# Interface swaps in a minibinder against a Streptomyces CopG-family protein

The target is a ribbon-helix-helix protein of the CopG family from Streptomyces.

Target sequence: MPKDSTAPASVVDTQQVSRLSVNINQDTAEKIRVYRKRRGVSITETIRRAVAILALLDEETAKDSEVLIKSKDGKNIRQLWMV

Starting minibinder sequence: MKEKESKEERRKRLISLLETFSSIRESTKSQLESEEEKGGDSEESKEIKEILKAFIEAVDEVMASAIKKLEEIS

Predicted starting complex, target first:
Amino acid sequence: MPKDSTAPASVVDTQQVSRLSVNINQDTAEKIRVYRKRRGVSITETIRRAVAILALLDEETAKDSEVLIKSKDGKNIRQLWMV
Amino acid sequence: MKEKESKEERRKRLISLLETFSSIRESTKSQLESEEEKGGDSEESKEIKEILKAFIEAVDEVMASAIKKLEEIS
């Protein structure tokens, strides 16, 4: 019988549960470039800011908090999901 | 109920943050190694490598800060 049936479930579960995949493609690089130009900061500072925000959001959601985006007129509130 | 986080709760959060960022670091390093193996010297490839290196550096700073805070708790 084939050997392929023993590995898939284990690999999928490990990748689904513990995997935080980073893939910096050209679309992501372009967004970083736009931010750098708009804010007038280095690539290193841009990334440092992005990572700091990520760490903050990770900590707050671990404390059972939500991240919300509210329009200035208060009529639109949406939750930012960690997708 | 409790506004002030206990010592154990803070320790658990810091460890969780370290686990998350360690996973991010490994993924970022894997992508960087893959980009370096491609051997491409296009401007796009160079930019992606620069971003990945900056990302690893920033993640290392967050992790180092968390480790220091864990040491201060003990």

All structures and effects on binding described here are computed rather than measured, and reflect how a structure prediction model judges each interface.

## Binder helix 2 and the target's helical surface

The first candidate carries p.Val62Asn in binder helix 2, and predicted affinity falls relative to the starting design, which serves as the parent. Val62 makes light contact with target Val51 and Ala55, whereas the asparagine variant cannot be placed reliably on the target. A polar amide is probably a poor match for these nonpolar side chains, which offer it no hydrogen bonds.

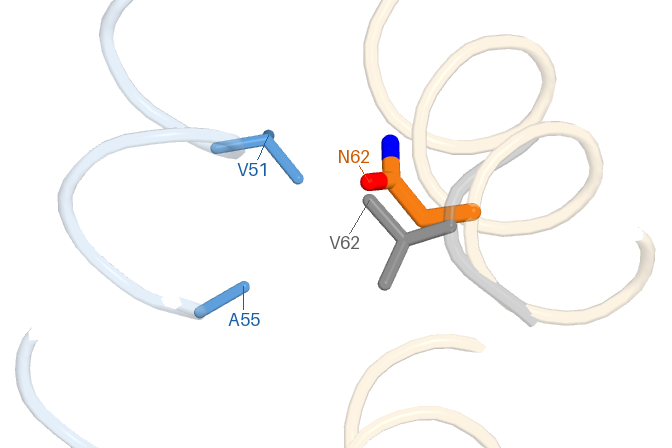
The p.Val62Asn variant overlaid on the parent's pose near target Val51 and Ala55, with the old side chain in gray, the new one in orange and target residues in blue. The close-ups each come from a single predicted structure, whose polar contacts are dashed; a bond that most other predictions lack is treated as absent in the text.

Combining p.Phe21Ile in helix 1 with p.Glu44Arg and p.Ala58Thr in helix 2 is expected to hurt binding. In the parent, Phe21 rests against target Val51, Leu54 and Ala55, Glu44 against target Gln26, and Ala58 against target Ile47 and Val51. The candidate has no dependable pose. Losing the aromatic ring or crowding the alanine's site could be responsible, but the effects cannot be separated.

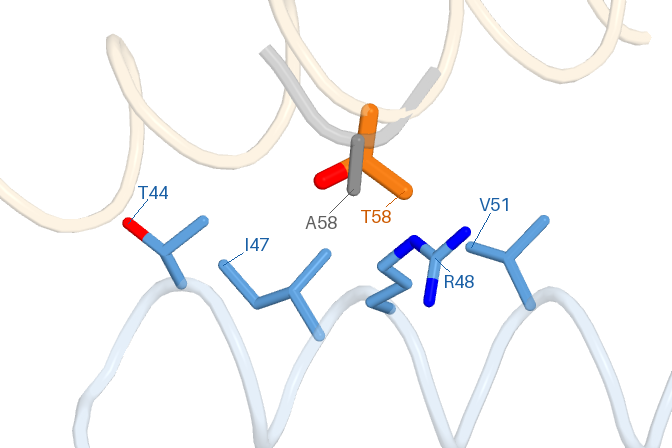
The p.Ala58Thr swap with target Thr44, Ile47, Arg48 and Val51.

With p.Val59Leu in helix 2, predicted affinity is essentially unchanged, and the parent is retained. Valine and leucine both only graze target Val51, so the extra carbon appears to add little. Elsewhere, binder Ser23 loses its hydrogen bond to the backbone of target Ser18 without evident cost.

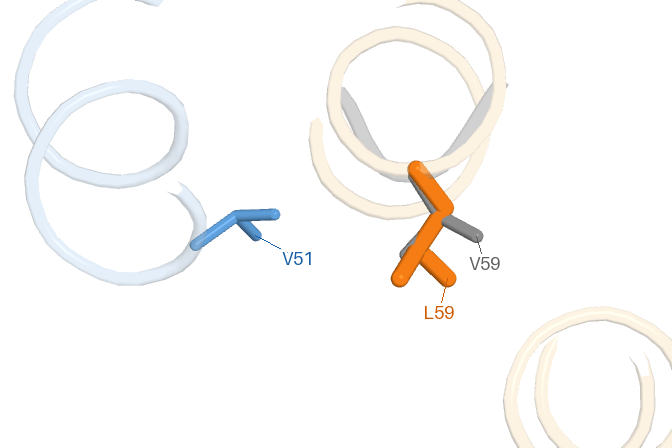
The p.Val59Leu swap beside target Val51.

The charge reversal p.Glu44Lys is expected neither to help nor to hurt, and is not kept. Lysine lies against target Gln26 as glutamate does, which suggests that this neutral partner tolerates either charge. The salt bridge from binder Arg13 to target Glu59 also disappears from the model.

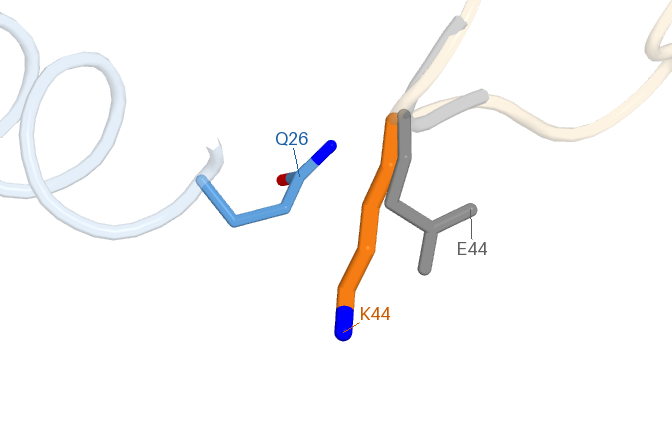
The p.Glu44Lys swap beside target Gln26.

At the same position, p.Glu44Gln leaves predicted affinity about level, so the parent stands. Glutamine preserves the contact with target Gln26, while binder Ser23 gives up its hydrogen bonds to the backbone of target Ser18 and Leu20. Because acidic, basic and neutral residues fare alike, charge seems unimportant at binder position 44.

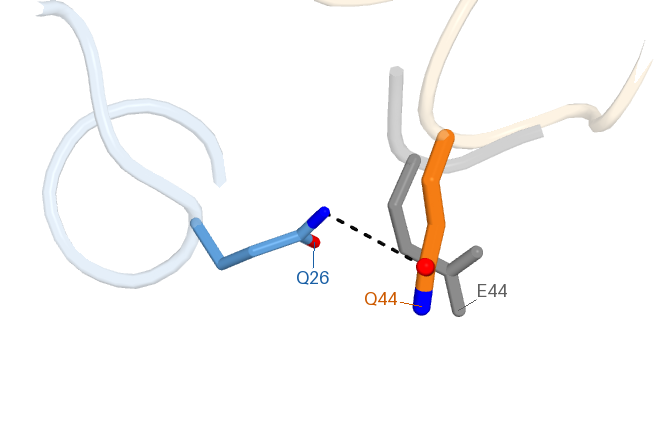
The p.Glu44Gln swap beside target Gln26.

A candidate with p.Ser45Asp is, by the model, about as likely to bind as the parent and is set aside. Neither residue at this helix 2 position keeps a consistent contact with the target, so the added charge presumably has little to act on.

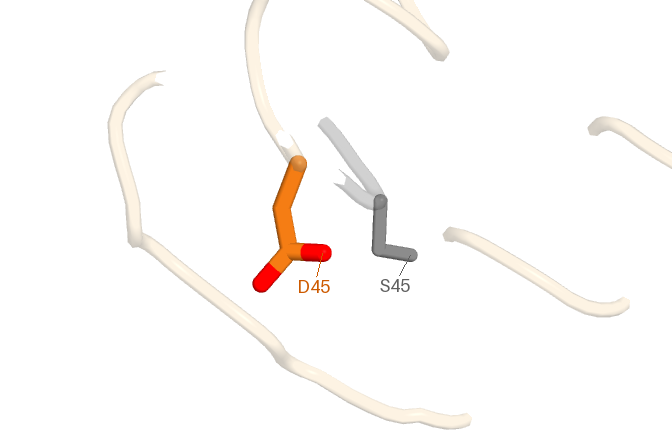
The p.Ser45Asp swap, with no target residue close enough to be drawn.

Toward the end of helix 2, p.Lys69Arg is predicted to boost binding. Lys69 has no stable partner on the target, but Arg69 forms a salt bridge with target Glu59. Arginine's longer reach and flat guanidinium group suit a carboxylate, which plausibly explains the gain. Meanwhile, binder Ser23 and Ile24 lose a hydrogen bond and a close contact, respectively, with target Leu20, and binder Gln31 loses its hydrogen bond to target Asn23. This candidate becomes the parent.

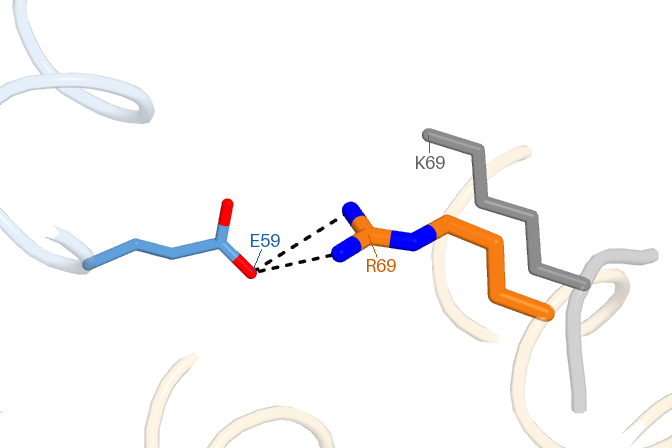
The p.Lys69Arg swap beside target Glu59.

## Binder helix 1 and the target's loop

When p.Phe21Tyr, p.Ser23Gln and p.Ala54Trp are made together, predicted affinity falls sharply. The parent sets Phe21 on target Val51, Leu54 and Ala55, Ser23 loosely beside target Arg19 and Leu20, and Ala54 on target Ile47. The model finds no convincing placement for the candidate. Each swap enlarges a side chain facing the target, so crowding is a reasonable inference, though no single swap can be blamed.

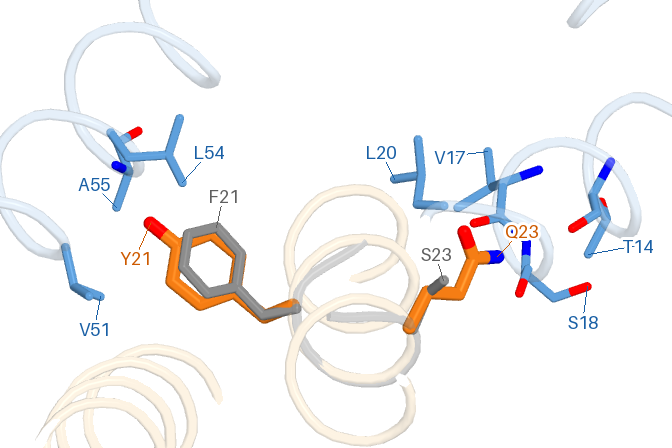
The p.Phe21Tyr and p.Ser23Gln swaps overlaid on the parent's pose, with target residues including Ser18, Leu20, Val51, Leu54 and Ala55.

The helix 1 swap p.Ile24Thr is predicted to diminish binding. Binder Ile24 brushes Val22 in the target's loop, and threonine holds no lasting contact at all. Although the lost contact is light, the result suggests that a smaller, more polar residue is ill suited to this hydrophobic stretch.

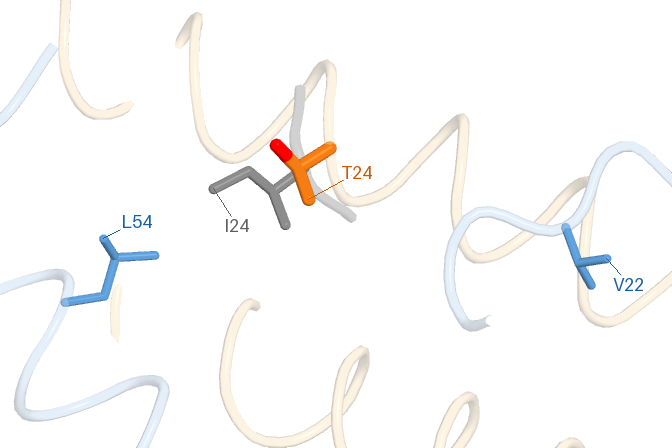
The p.Ile24Thr swap with target Val22 and Leu54.

The candidate bearing p.Leu14Thr, p.Ile24Asn and p.Glu47Arg is far less likely to bind, by the model. In the parent, Leu14 and Ile24 make glancing contacts with target Glu59 and Val22, respectively, and Glu47 in helix 2 forms a salt bridge with target Arg33. No trustworthy pose emerges after the swaps. Arginine would replace that attraction with repulsion, and asparagine may share threonine's drawback at binder position 24, but their contributions are unresolved.

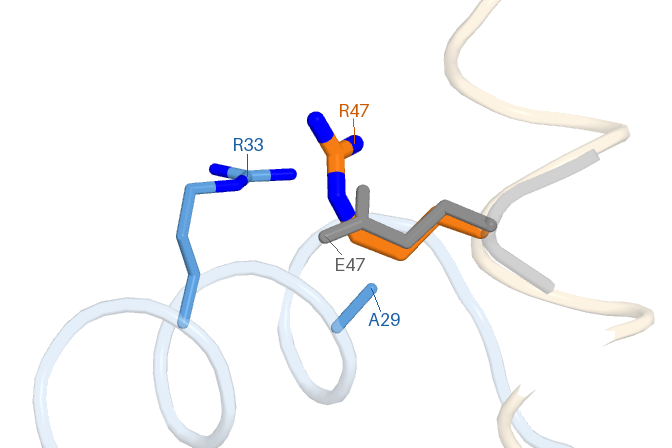
The p.Glu47Arg swap overlaid on the parent's pose near target Ala29 and Arg33.

With p.Thr28Gly in helix 1, predicted affinity rises. Both residues only skim target Val22, so the local contacts do not explain the result. Elsewhere, binder Leu17 gains contact with target Asp58 and binder Ile24 regains target Leu20, while binder Ala58 draws away from target Ile47. Glycine usually destabilizes a helix, but removing the branched side chain may let this one settle better on the target. The swap joins Arg69 in the parent.

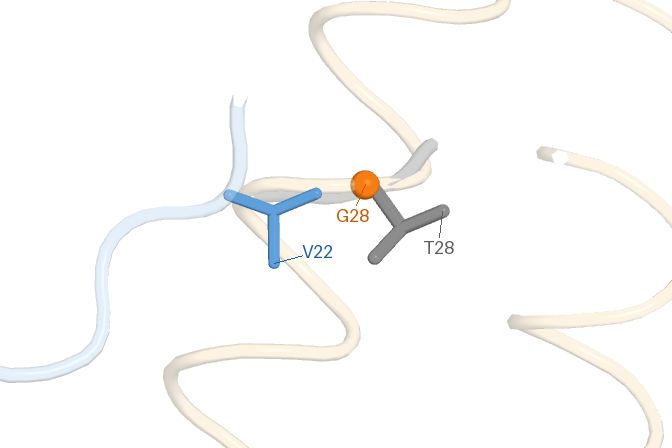
The p.Thr28Gly swap beside target Val22.

The neighboring swaps p.Ser23Ala, p.Ile24Leu and p.Ser27Gly are jointly expected to help. Where binder Ser23 only grazes target Ser18, Ala23 nestles against target Ser18, Arg19 and Leu20, forming a backbone-to-backbone hydrogen bond with the last. Binder Leu24 keeps isoleucine's contact with target Leu20. Binder Gly27 gives up serine's close fit with target Ser21 and Val22 and its hydrogen bond to the Val22 backbone, retaining only light contact with the loop.

In addition, binder Glu26 now meets target Arg19, binder Gln31 hydrogen-bonds to the backbone of target Asn23, and binder Ala58 returns to target Ile47. Smaller side chains may let the loop lie closer along helix 1, although the gain belongs to the set as a whole. All three swaps pass into the parent.

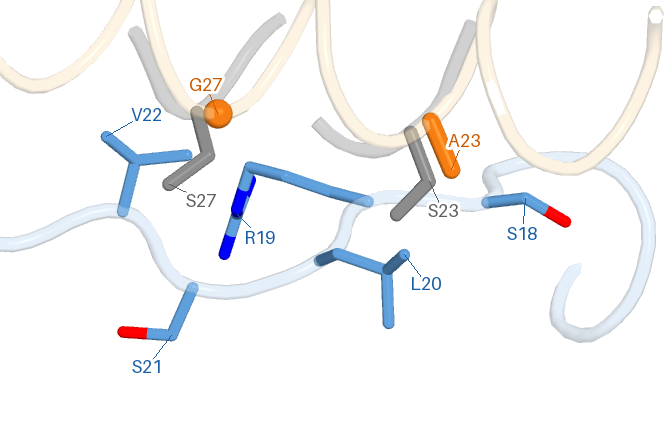
The p.Ser23Ala and p.Ser27Gly swaps along target Ser18, Arg19, Leu20, Ser21 and Val22.

## The hydrophobic center and its flanks

In helix 2, p.Ala54Gly is expected to hurt binding. The methyl group of binder Ala54 sits against target Ile47, which glycine scarcely reaches. The cost probably reflects this lost packing, perhaps together with a more flexible helix.

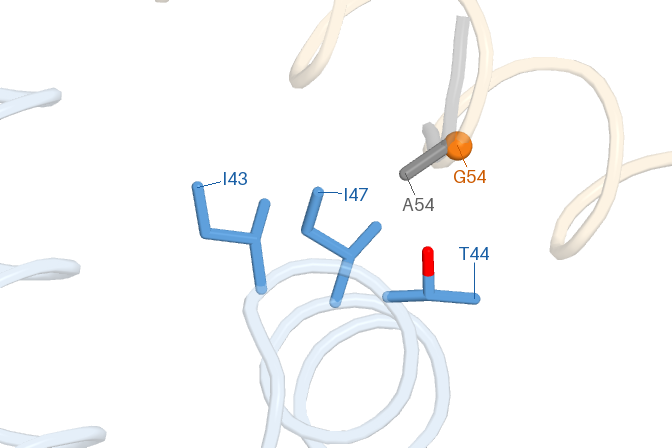
The p.Ala54Gly swap with target Ile43, Thr44 and Ile47.

Together, p.Arg13Gly, p.Leu14Phe and p.Ile51Glu are predicted to diminish binding greatly. Binder Arg13 lies along target Glu59, Ala62 and Lys63, pairing with the glutamate despite the lysine's nearby positive charge, and binder Leu14 just reaches the same glutamate. Binder Ile51 fits among target Ile24, Ala29, Ile32 and Ile47. The candidate's pose is too uncertain to show new contacts. Burying a carboxylate in that nonpolar pocket is a likely penalty, but the lost salt bridge or the bulkier phenylalanine may also contribute.

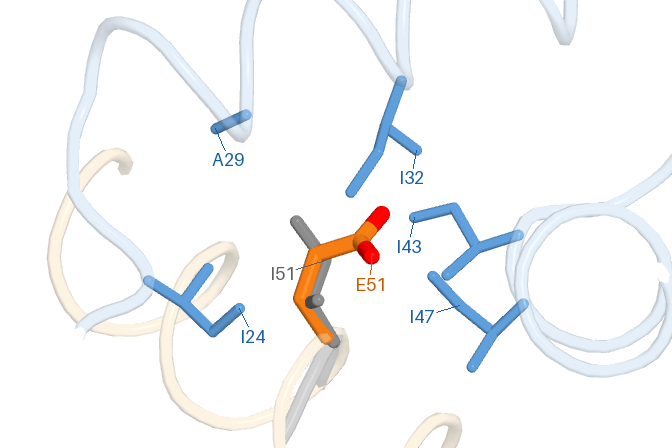
The p.Ile51Glu swap overlaid on the parent's pose among target Ile24, Ala29, Ile32, Ile43 and Ile47.

For the combination of p.Leu17Val, p.Phe21Leu and p.Glu44Lys, predicted affinity falls steeply. Binder Leu17 spans target Ala55, Asp58 and Glu59, of which valine keeps only Glu59. Binder Phe21 covers target Leu54 and Ala55, of which leucine keeps only Ala55. Binder Lys44 still meets target Gln26.

Binder Val62 also parts from target Ala55, and new contacts from binder Arg13, Glu26 and Phe55 do not make up the difference. Since p.Glu44Lys alone is neutral in an earlier parent, the shrunken helix 1 side chains are the likelier cause, separately or together.

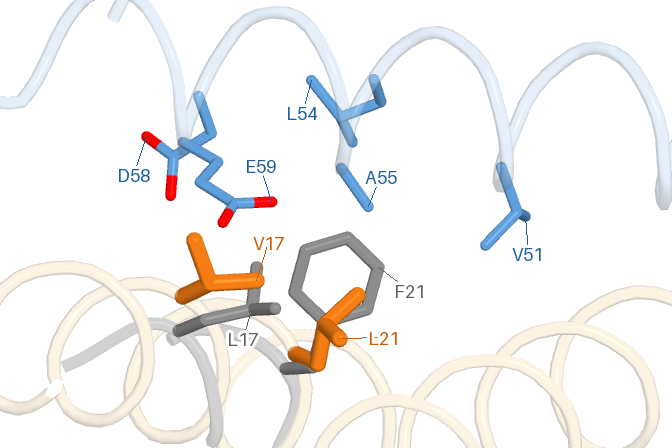
The p.Leu17Val and p.Phe21Leu swaps with target Val51, Leu54, Ala55, Asp58 and Glu59.

The swap p.Ile51Val makes the design less likely to bind, by the model. Valine still reaches target Ile24, Ile32 and Ile47 but loses isoleucine's contact with target Ala29. Hydrophobic character alone therefore seems insufficient, as the side chain apparently must also fill the pocket.

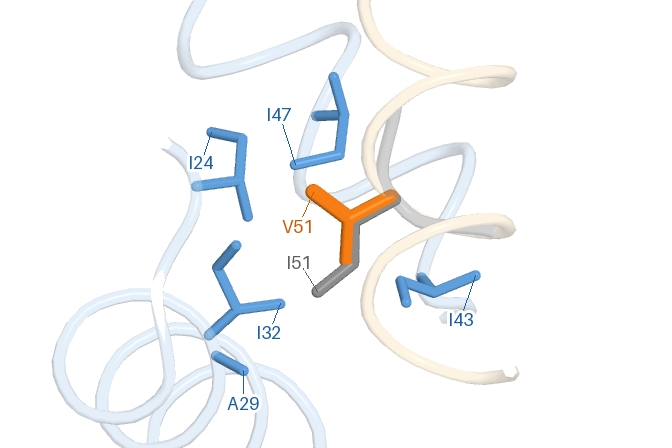
The p.Ile51Val swap among target Ile24, Ala29, Ile32, Ile43 and Ile47.

One turn farther along helix 2, p.Phe55Val is predicted to diminish binding. Binder Phe55 bridges Val22 in the target's loop and Val51 on its helical surface, whereas valine rests on target Ile47 instead. Binder Glu26 gains contact with target Val17, and binder Ser30 a hydrogen bond to target Arg19, but these apparently cannot replace the ring's reach. The parent is retained.

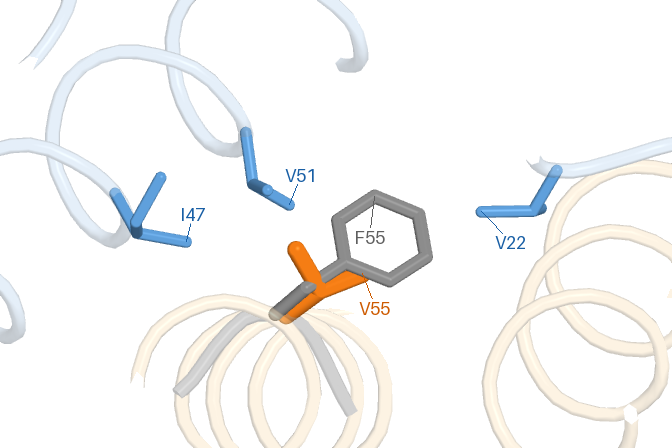
The p.Phe55Val swap with target Val22, Ile47 and Val51.

## The complete interface

The best design overall carries p.Ser23Ala, p.Ile24Leu, p.Ser27Gly, p.Thr28Gly and p.Lys69Arg. By the model, it is far more likely to bind than the starting design, and its interface is predicted with confidence.

Final minibinder sequence: MKEKESKEERRKRLISLLETFSALREGGKSQLESEEEKGGDSEESKEIKEILKAFIEAVDEVMASAIKRLEEIS

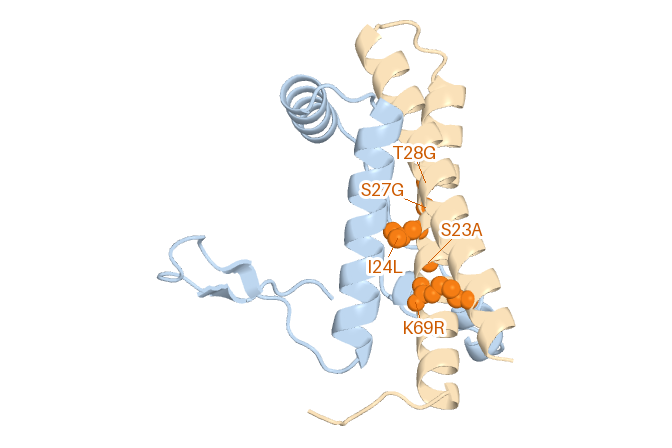
The whole final complex, with the target in pale blue, the binder in pale orange and side chains that differ from the start as orange spheres.

The predictions favor a binder whose hydrophobic face is closely sized to the target. On binder helix 2, this means isoleucine at 51 to fill the pocket, phenylalanine at 55 to span loop and helix, alanine rather than glycine at 54, and a nonpolar residue such as valine at 62. Binder Leu17, Phe21 and Ala58 also appear worth keeping, although they are changed only in combinations.

Along the target's loop, the predictions favor a sizeable aliphatic residue at binder position 24 amid small ones: glycine at 28 and, on the evidence of a combined swap, alanine at 23 and glycine at 27. Binder Gln31 supplies hydrogen bonds to the loop's backbone. At the edges, the favored design pairs binder Arg13 and Arg69 with target Glu59, binder Glu47 with target Arg33, and binder Glu61 with target Arg48, with only Arg69 supported by a swap of its own. Binder positions 44, 45 and 59 tolerate the single swaps tried.

The changes to avoid, according to the predictions, are polar or charged residues at hydrophobic contacts, shortening of the large nonpolar anchors and, more tentatively, added bulk where a small side chain already meets the target.